Student: The target is a Bacteroidota general stress protein with an FMN-binding split barrel domain.

Target sequence: MGQAQSPHKDLNGQEAIETIKKLTEKAGVCFFVTNIGKNAHSIPMSLQEVDEEGTLWFISSSESTHNENLAKDNTAQLYFLNNSSYEYVFIQGKAEVSKDRALIEKYYSHFADAWFDGKDDPRITVIGVKPDDGYYYETKDNKVFAMAKMVFAAVTGAKTEDGGVEGGLNV

Starting binder sequence: SEERKKDLADLAEQLSANMLKPALGLDPDDFDVEVSAKEIKDKNGETQYKVSVVFDSDRLTHEADYLFNEDGELLAIGPV

Modelled complex:
């Protein structure tokens, strides 16, 4: 089987969206990181959907630290792991926190009952993350086996440095 | 029970620690760890355990809440 050499390719626009939708929904949960470049705050968060425009949707609480952080700096970093297949997705984007009733009705599920007093709980928020860029990579024998840089429609010509994806969190 | 709380606290800490390196590229040994477990009741009066885990460092704080049923099965991960 192939070894340390991995193909690089770039995914743009709709291809990037389709790729992240497949891989992030397979993973289901990410490490959601806010307050980037300071004392960053990380929590596990369950992905509800990647929609046709590439927005990643989450249910959250207005009382959480990450909601407070996003009000001050809406940059979010998302780390999705498919440990059984050794596939990993990193996404950086801009988050919008909302109490829109239609979005809450759409994304609220019985799993949220563990944290809320039903769908009318006044603490419920919905977070939509619009991706700017990211990386998909696979590991084998603790080495990167394949890697793809993804650029979403909002940014052309602006490149993210590669160094943080393989070696850790860029905070 | 106190024994179940300790077992689930140990499990939750291990689950969080095992994910720091692959998810964030961070060594759990570089963090100060605090774990607390509570026995609670769900809407039907059934016993559940909520375990809160905090990994704290100068550069990053990672926290997770784990909710287990009476049998020790994981029901949910938060916070939200």
């Amino acid at each position: 089987m192939g070894q340390a050499q991995s193909p690089h390719k770039d995914l743009n626009g709709q291809e990037a969206i389709e790729t992240i939708k497949k891989l992030t929904e397979k993973a289901g949960v990410c490490f959601f990181v806010t307050n980037i470049g300071k004392n960053a705050h990380s929590i596990p968060m369950s992905l509800q959907e990647v929609d046709e425009e590439g927005t990643l949707w989450f249910i959250s609480s207005s009382e959480s630290t990450h909601n407070e952080n996003l009000a001050k700096d809406n940059t979010a970093q998302l780390y999705f792991l498919n440990n059984s297949s050794y596939e990993y997705v990193f996404i950086q984007g801009k988050a919008e926190v909302s109490k829109d009733r239609a979005l809450i009705e759409k994304y609220y599920s019985h799993f949220a009952d563990a944290w809320f007093d039903g769908k009318d709980d006044p603490r419920i928020t919905v977070i939509g993350v619009k991706p700017d860029d990211g990386y998909y990579y696979e590991t084998k024998d603790n080495k990167v086996f394949a890697m793809a840089k993804m650029v979403f429609a909002a940014v052309t010509g602006a490149k993210t440095e590669d160094g943080g994806v393989e070696g850790g969190l860029n905070v | 029970s106190e024994e179940r709380k300790k077992d689930l606290a140990d499990l939750a800490e291990q689950l969080s620690a095992n994910m720091l390196k692959p998810a964030l590229g961070l060594d759990p040994d570089d963090f100060d760890v605090e774990v607390s477990a509570k026995e609670i009741k769900d809407k039907n009066g059934e016993t559940q355990y909520k375990v809160s885990v905090v990994f704290d460092s100068d550069r990053l704080t990672h926290e997770a809440d784990y909710l287990f049923n009476e049998d020790g099965e994981l029901l949910a991960i938060g916070p939200v």

Tutor: Every structure and binding outcome here comes from prediction, not measurement.

Student: Is predicted binding lower or higher after the binder mutations K43M+S57D+E63S+P79L? K43 grazes target D113, S57's backbone hydrogen-bonds to target N39, E63 to target H41 and S42, and P79 rests on target I43.

Tutor: Much lower. No reliable complex emerges, so new contacts are unknown. Serine may be too short to reach H41, but any of these mutations could be responsible.

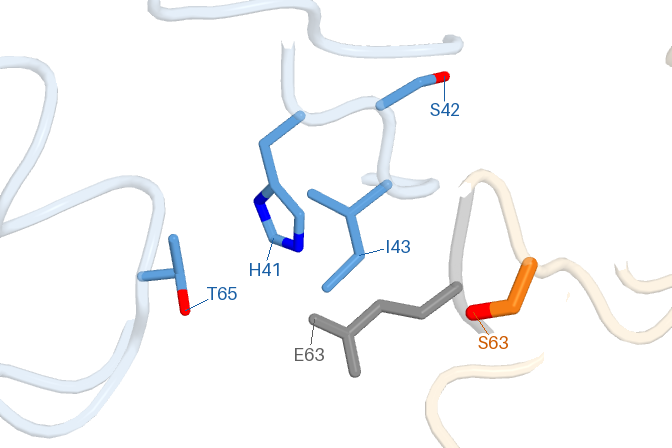
E63S near target H41, S42 and I43, with the old side chain gray, the new one orange and target residues blue. Only one of the repeated predictions is pictured each time, with dashes for its possible hydrogen bonds; the discussion ignores those that don't recur across predictions.

Student: In the model, does N18D+K21E+R59N tighten or loosen the complex? Helix residues N18 and K21 lack steady target contacts; loop residue R59 hydrogen-bonds to the backbones of target A40 and V171.

Tutor: It tightens the modelled complex, and this design becomes the parent sequence. N59 keeps the A40 bond but loses V171, while D18 and E21 make no steady contact. The added negative charge might help; the contacts don't explain the gain.

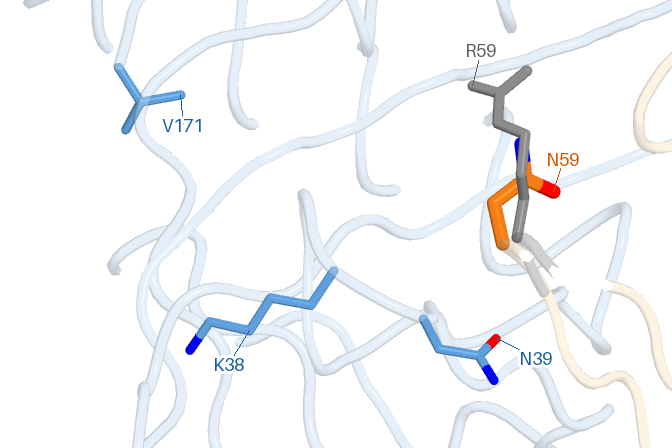
R59N near target K38, N39 and V171.

Student: True or false: A23V+N59H+D65F+V80T weakens predicted binding. A23 touches target L81, N59 bonds to target A40, D65 meets target W115, and V80 contacts target S60, S61, H66, W115 and F116.

Tutor: True, so the parent sequence stays. V23 adds target F31 and Y79, H59 and F65 keep their partners, and T80 has no steady contact. The cause can't be isolated.

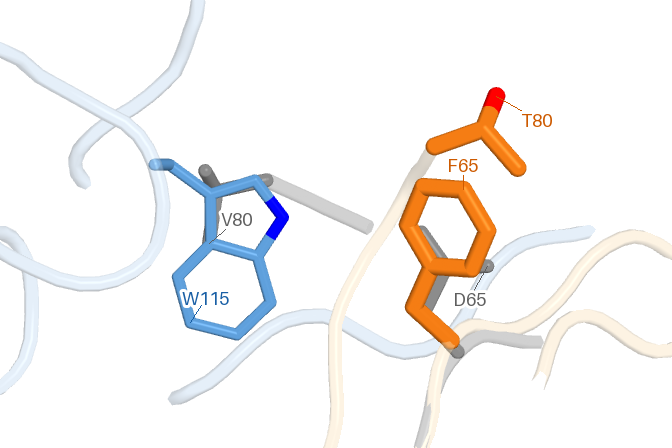
V80T and D65F with target W115, the old binder overlaid on the new pose.

Student: Does L60D+P79Q improve predicted binding? Strand residue L60 lies against target A40 and bonds through its backbone to target N39; P79 touches target I43.

Tutor: No, it is predicted to bind far worse. Q79 gains a backbone bond with target P44, but D60 loses the A40 packing. A carboxylate probably suits leucine's nonpolar site poorly, though losing the rigid proline may also matter.

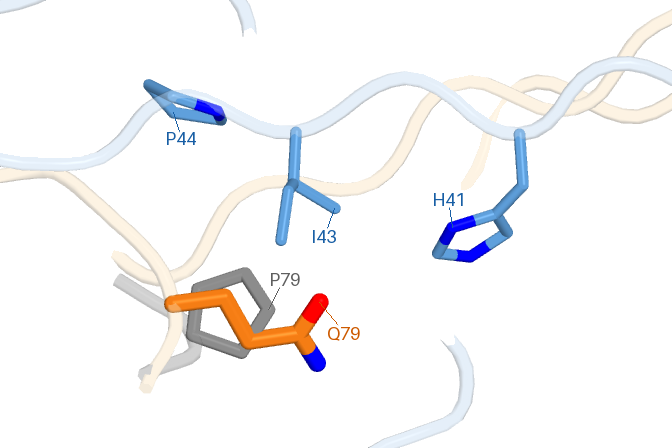
P79Q near target H41, I43 and P44.

Student: Would M19R+K50R+D58P+L74M be preferred over the parent sequence? M19 sits on target F31, K50 and D58 only brush target W115 and N39 respectively, and L74 has no steady contact.

Tutor: Yes, it is predicted to bind better and becomes the parent sequence. R19 keeps F31, R50 settles against W115, and binder L60 gains target S42 and F152. Arginine's flat, charged end suits aromatic rings, and proline may stiffen the loop at 58, but no mutation earns individual credit.

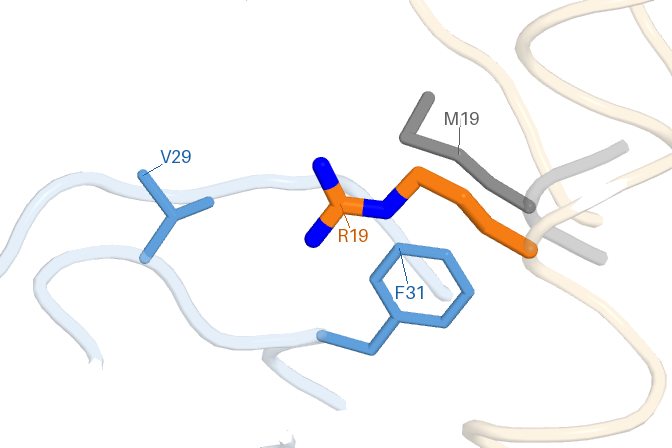
M19R near target V29 and F31.

Student: My colleague expects A17G+A23I to bind more poorly than the parent sequence. Is that so? Both lie in the helix, where A17 has no steady contact and A23 touches target F31.

Tutor: The prediction agrees with your colleague. I23 adds target L81, but binder P22 loses it, and binder L60 loses target S42 and F152. Glycine may destabilize the helix, or isoleucine may displace it.

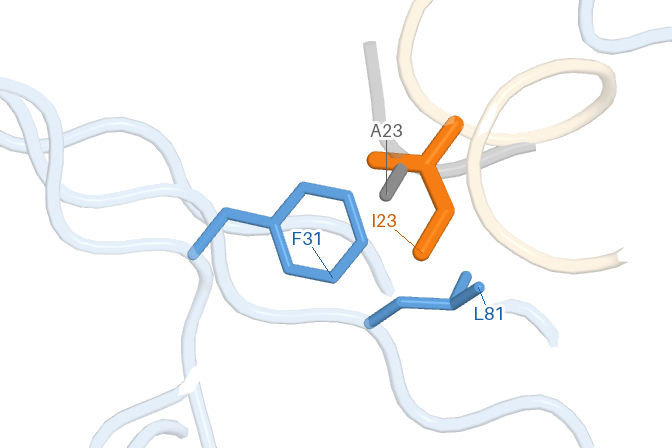
A23I near target F31 and L81.

Student: Is predicted binding lower or higher after A23I+V80S? A23 meets target F31, and the terminal V80 rests on target S60, W115 and F116.

Tutor: Lower. I23 reaches target F31, Y79 and L81, binder P22 again loses L81, and S80 has no steady partner. Either mutation could be costly, though A23I is a recurring suspect.

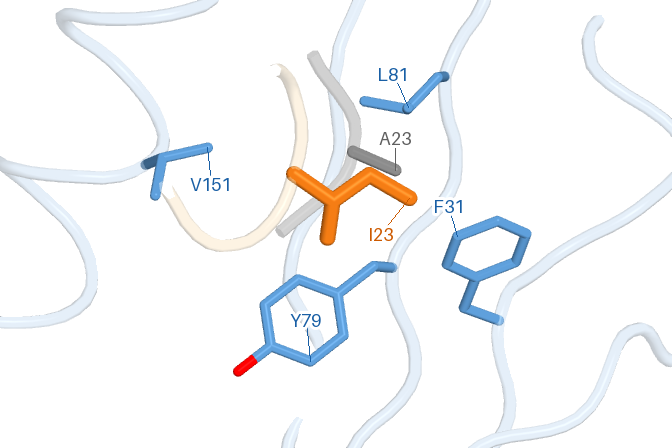
A23I near target F31, Y79, L81 and V151.

Student: Does L26V+V80S tighten or loosen the modelled complex? Loop residue L26 touches target F152, and V80 again has target S60, W115 and F116.

Tutor: It tightens it in the model, giving a new parent sequence. Neither new residue holds a steady contact, although binder P79 gains target H66, so the gain is largely unexplained. V80's packing appears dispensable, which points toward A23I in the previous design.

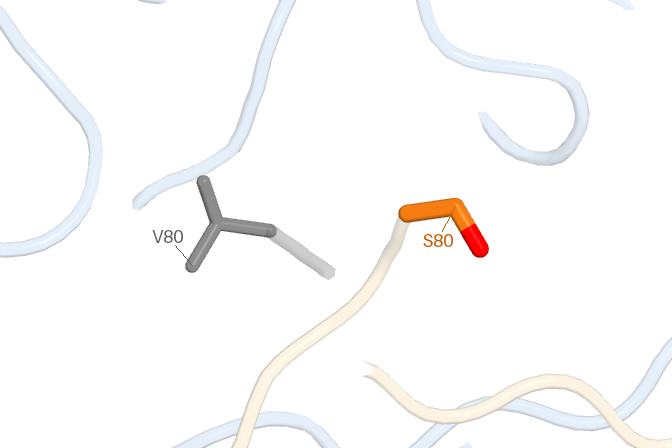
V80S, with the old binder overlaid on the new pose and no target residue close enough to draw.

Student: True or false: L24Y+T61H+H62M+E63Q weakens predicted binding. L24 touches target F31 and Y79. Binder residues 61 to 63 run along target N39 to S42, with side-chain hydrogen bonds from H62 to S42 and E63 to H41.

Tutor: True, by a large margin. Both side-chain bonds vanish, as does the backbone bond from position 61 to N39. Y24 leaves F31, gaining target V33 and a bond to S42. Backbone pairing with A40 and S42 survives, suggesting that it needs side-chain support.

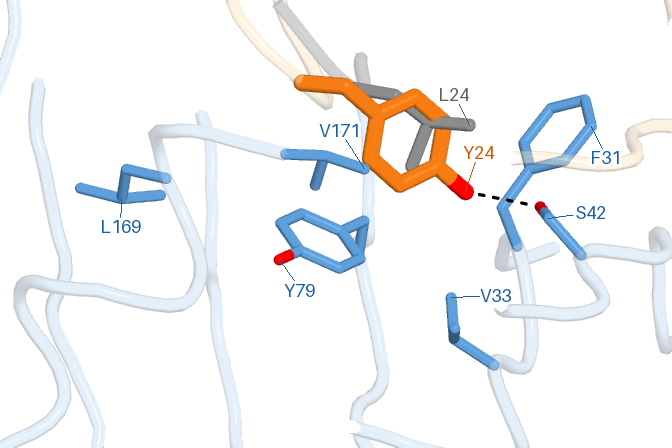
L24Y near target F31, V33, S42 and Y79.

Student: Does A23I+V54I improve predicted binding? A23 touches target F31; strand residue V54 has no steady contact.

Tutor: No, predicted binding falls. I54 makes no steady contact, while I23 spreads onto target Y79 and L81, and binder P22 loses L81 once more. Alanine probably lets the helix sit closer.

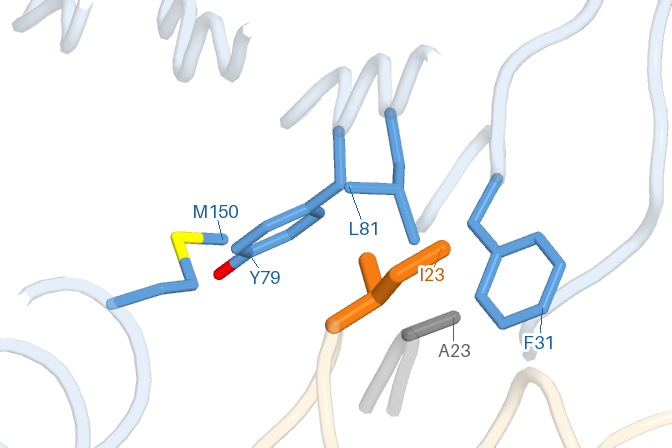
A23I near target F31, Y79, L81 and M150.

Student: Would P22F+K43F+L67I be preferred over the parent sequence? P22 rests on target L81, K43 forms a salt bridge with target D113, and L67 touches target A114.

Tutor: No, the predictions strongly favor the parent sequence. F22 adds target F145 and I67 shifts to target W115, but uncharged F43 has no steady partner. The lost salt bridge is a plausible contributor.

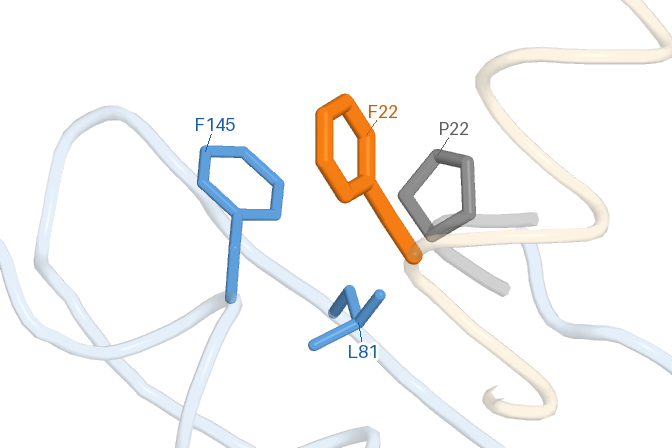
P22F near target L81 and F145.

Student: My colleague thinks L20D+R50L+L60I+G78A will bind more poorly. Do the predictions agree? L20 grazes target F31, R50 lies on target W115, L60 meets target N39 and A40, and G78 skims target P44 and W115.

Tutor: Yes, predicted binding is far poorer, with no dependable placement of the binder. Charge at nonpolar position 20 or altered shape at 60 could contribute, but that is conjecture.

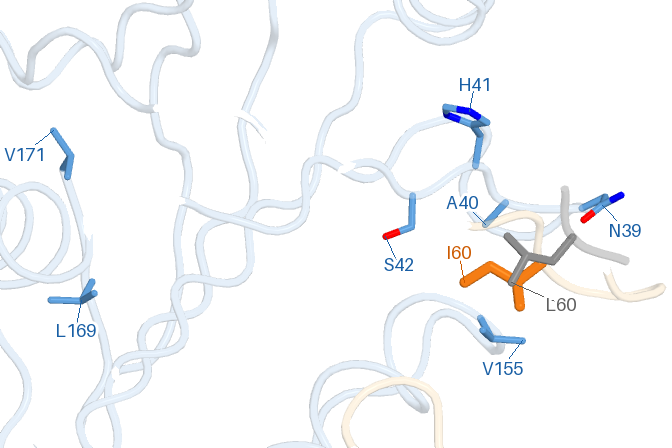
L60I near target N39, A40, S42 and L169.

Student: Is predicted binding lower or higher after L20V+L60F+A76V? L20 brushes target F31, L60 meets target N39 and A40, and A76 touches target W115.

Tutor: Much lower. All those contacts persist, and F60 adds target S42, so contacts don't explain the drop. These hydrophobic sites may be sensitive to shape.

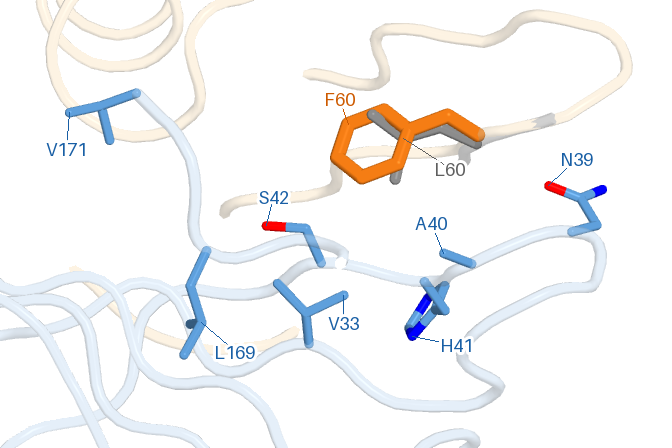
L60F near target V33, A40, S42 and L169.

Student: Does A23L+D65S tighten or loosen the modelled complex? A23 touches target F31, and D65 touches target W115.

Tutor: It loosens it in the model. S65 keeps W115, and L23 adds target L81 and V151. Again, a larger residue at 23 brings extra contacts without a better design, though D65S may share the blame.

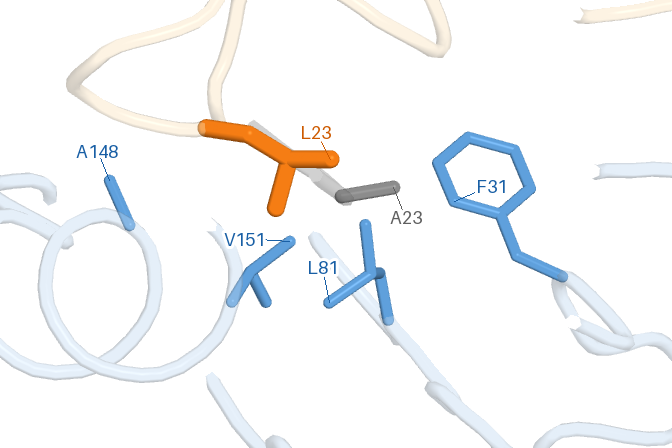
A23L near target F31, L81, A148 and V151, the old binder overlaid on the new pose.

Student: True or false: P22M+L60V weakens predicted binding. P22 rests on target L81; L60 lies against target A40 and bonds to target N39.

Tutor: True. M22 trades L81 for target N83, and V60 only skims target N39, A40 and S42. Valine may be too short to fill leucine's place.

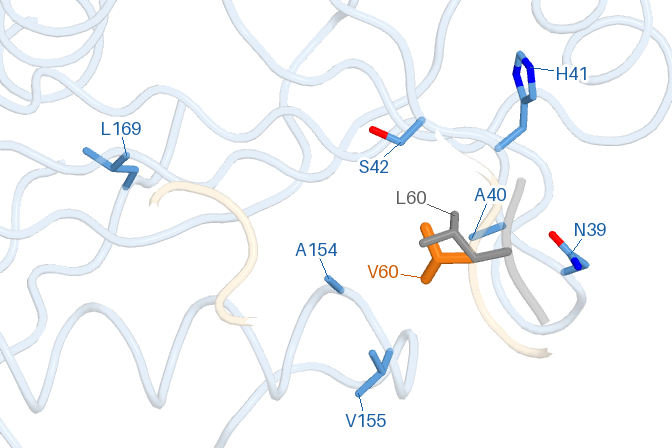
L60V near target N39, A40, S42 and V155.

Student: Does A23R+L24E+L60W+E63Q improve predicted binding? A23 and L24 share target F31, L24 also touches target Y79, L60 meets target N39 and A40, and E63 bonds to target H41 and S42.

Tutor: No, predicted binding is far worse, and no trustworthy arrangement emerges. Charges facing an aromatic patch, bulk at 60 and the loss of glutamate at 63 are all plausible causes.

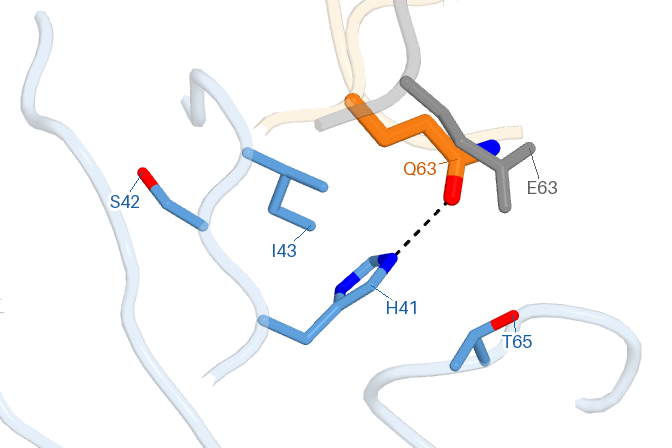
E63Q near target H41, S42 and I43.

Student: Which design is best overall?

Tutor: The one carrying N18D+M19R+K21E+L26V+K50R+D58P+R59N+L74M+V80S. It is predicted to bind far better than the starting binder, with a confidently modelled interface.

Final sequence: SEERKKDLADLAEQLSADRLEPALGVDPDDFDVEVSAKEIKDKNGETQYRVSVVFDSPNLTHEADYLFNEDGEMLAIGPS

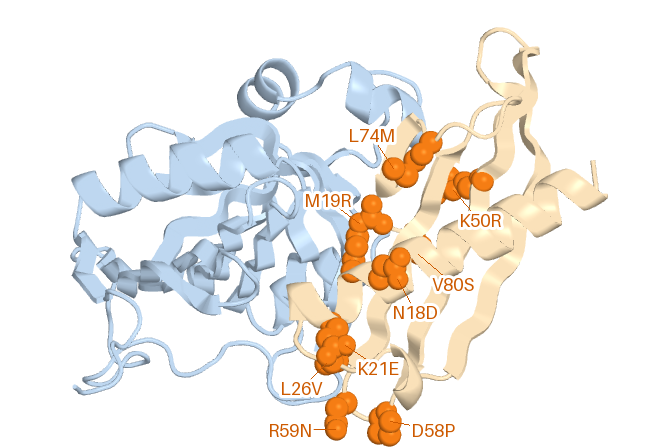
The final complex, with the target pale blue, the binder pale orange and side chains that differ from the start as orange spheres.

Student: What does this target want from a binder?

Tutor: The predictions favor binder residues 59 to 63 pairing through their backbone with target N39, A40 and S42. That strand does best with leucine at 60, threonine at 61, and hydrogen-bonding histidine and glutamate at 62 and 63, facing target S42 and H41.

On the binder's helix, they favor R19, P22, a small A23 and a nonpolar L24 over target F31, Y79 and L81. Binder R50, D65, L67 and A76 cover target A114 and W115, while positively charged K43 pairs with target D113. Nonpolar binder residues A64, I77 and P79 meet target I43 to M45.

They disfavor enlarging binder A23 or replacing L60, E63, P22, K43 or P79, although every such mutation comes with others, so these are inferences. Extra contacts alone do not predict better binding.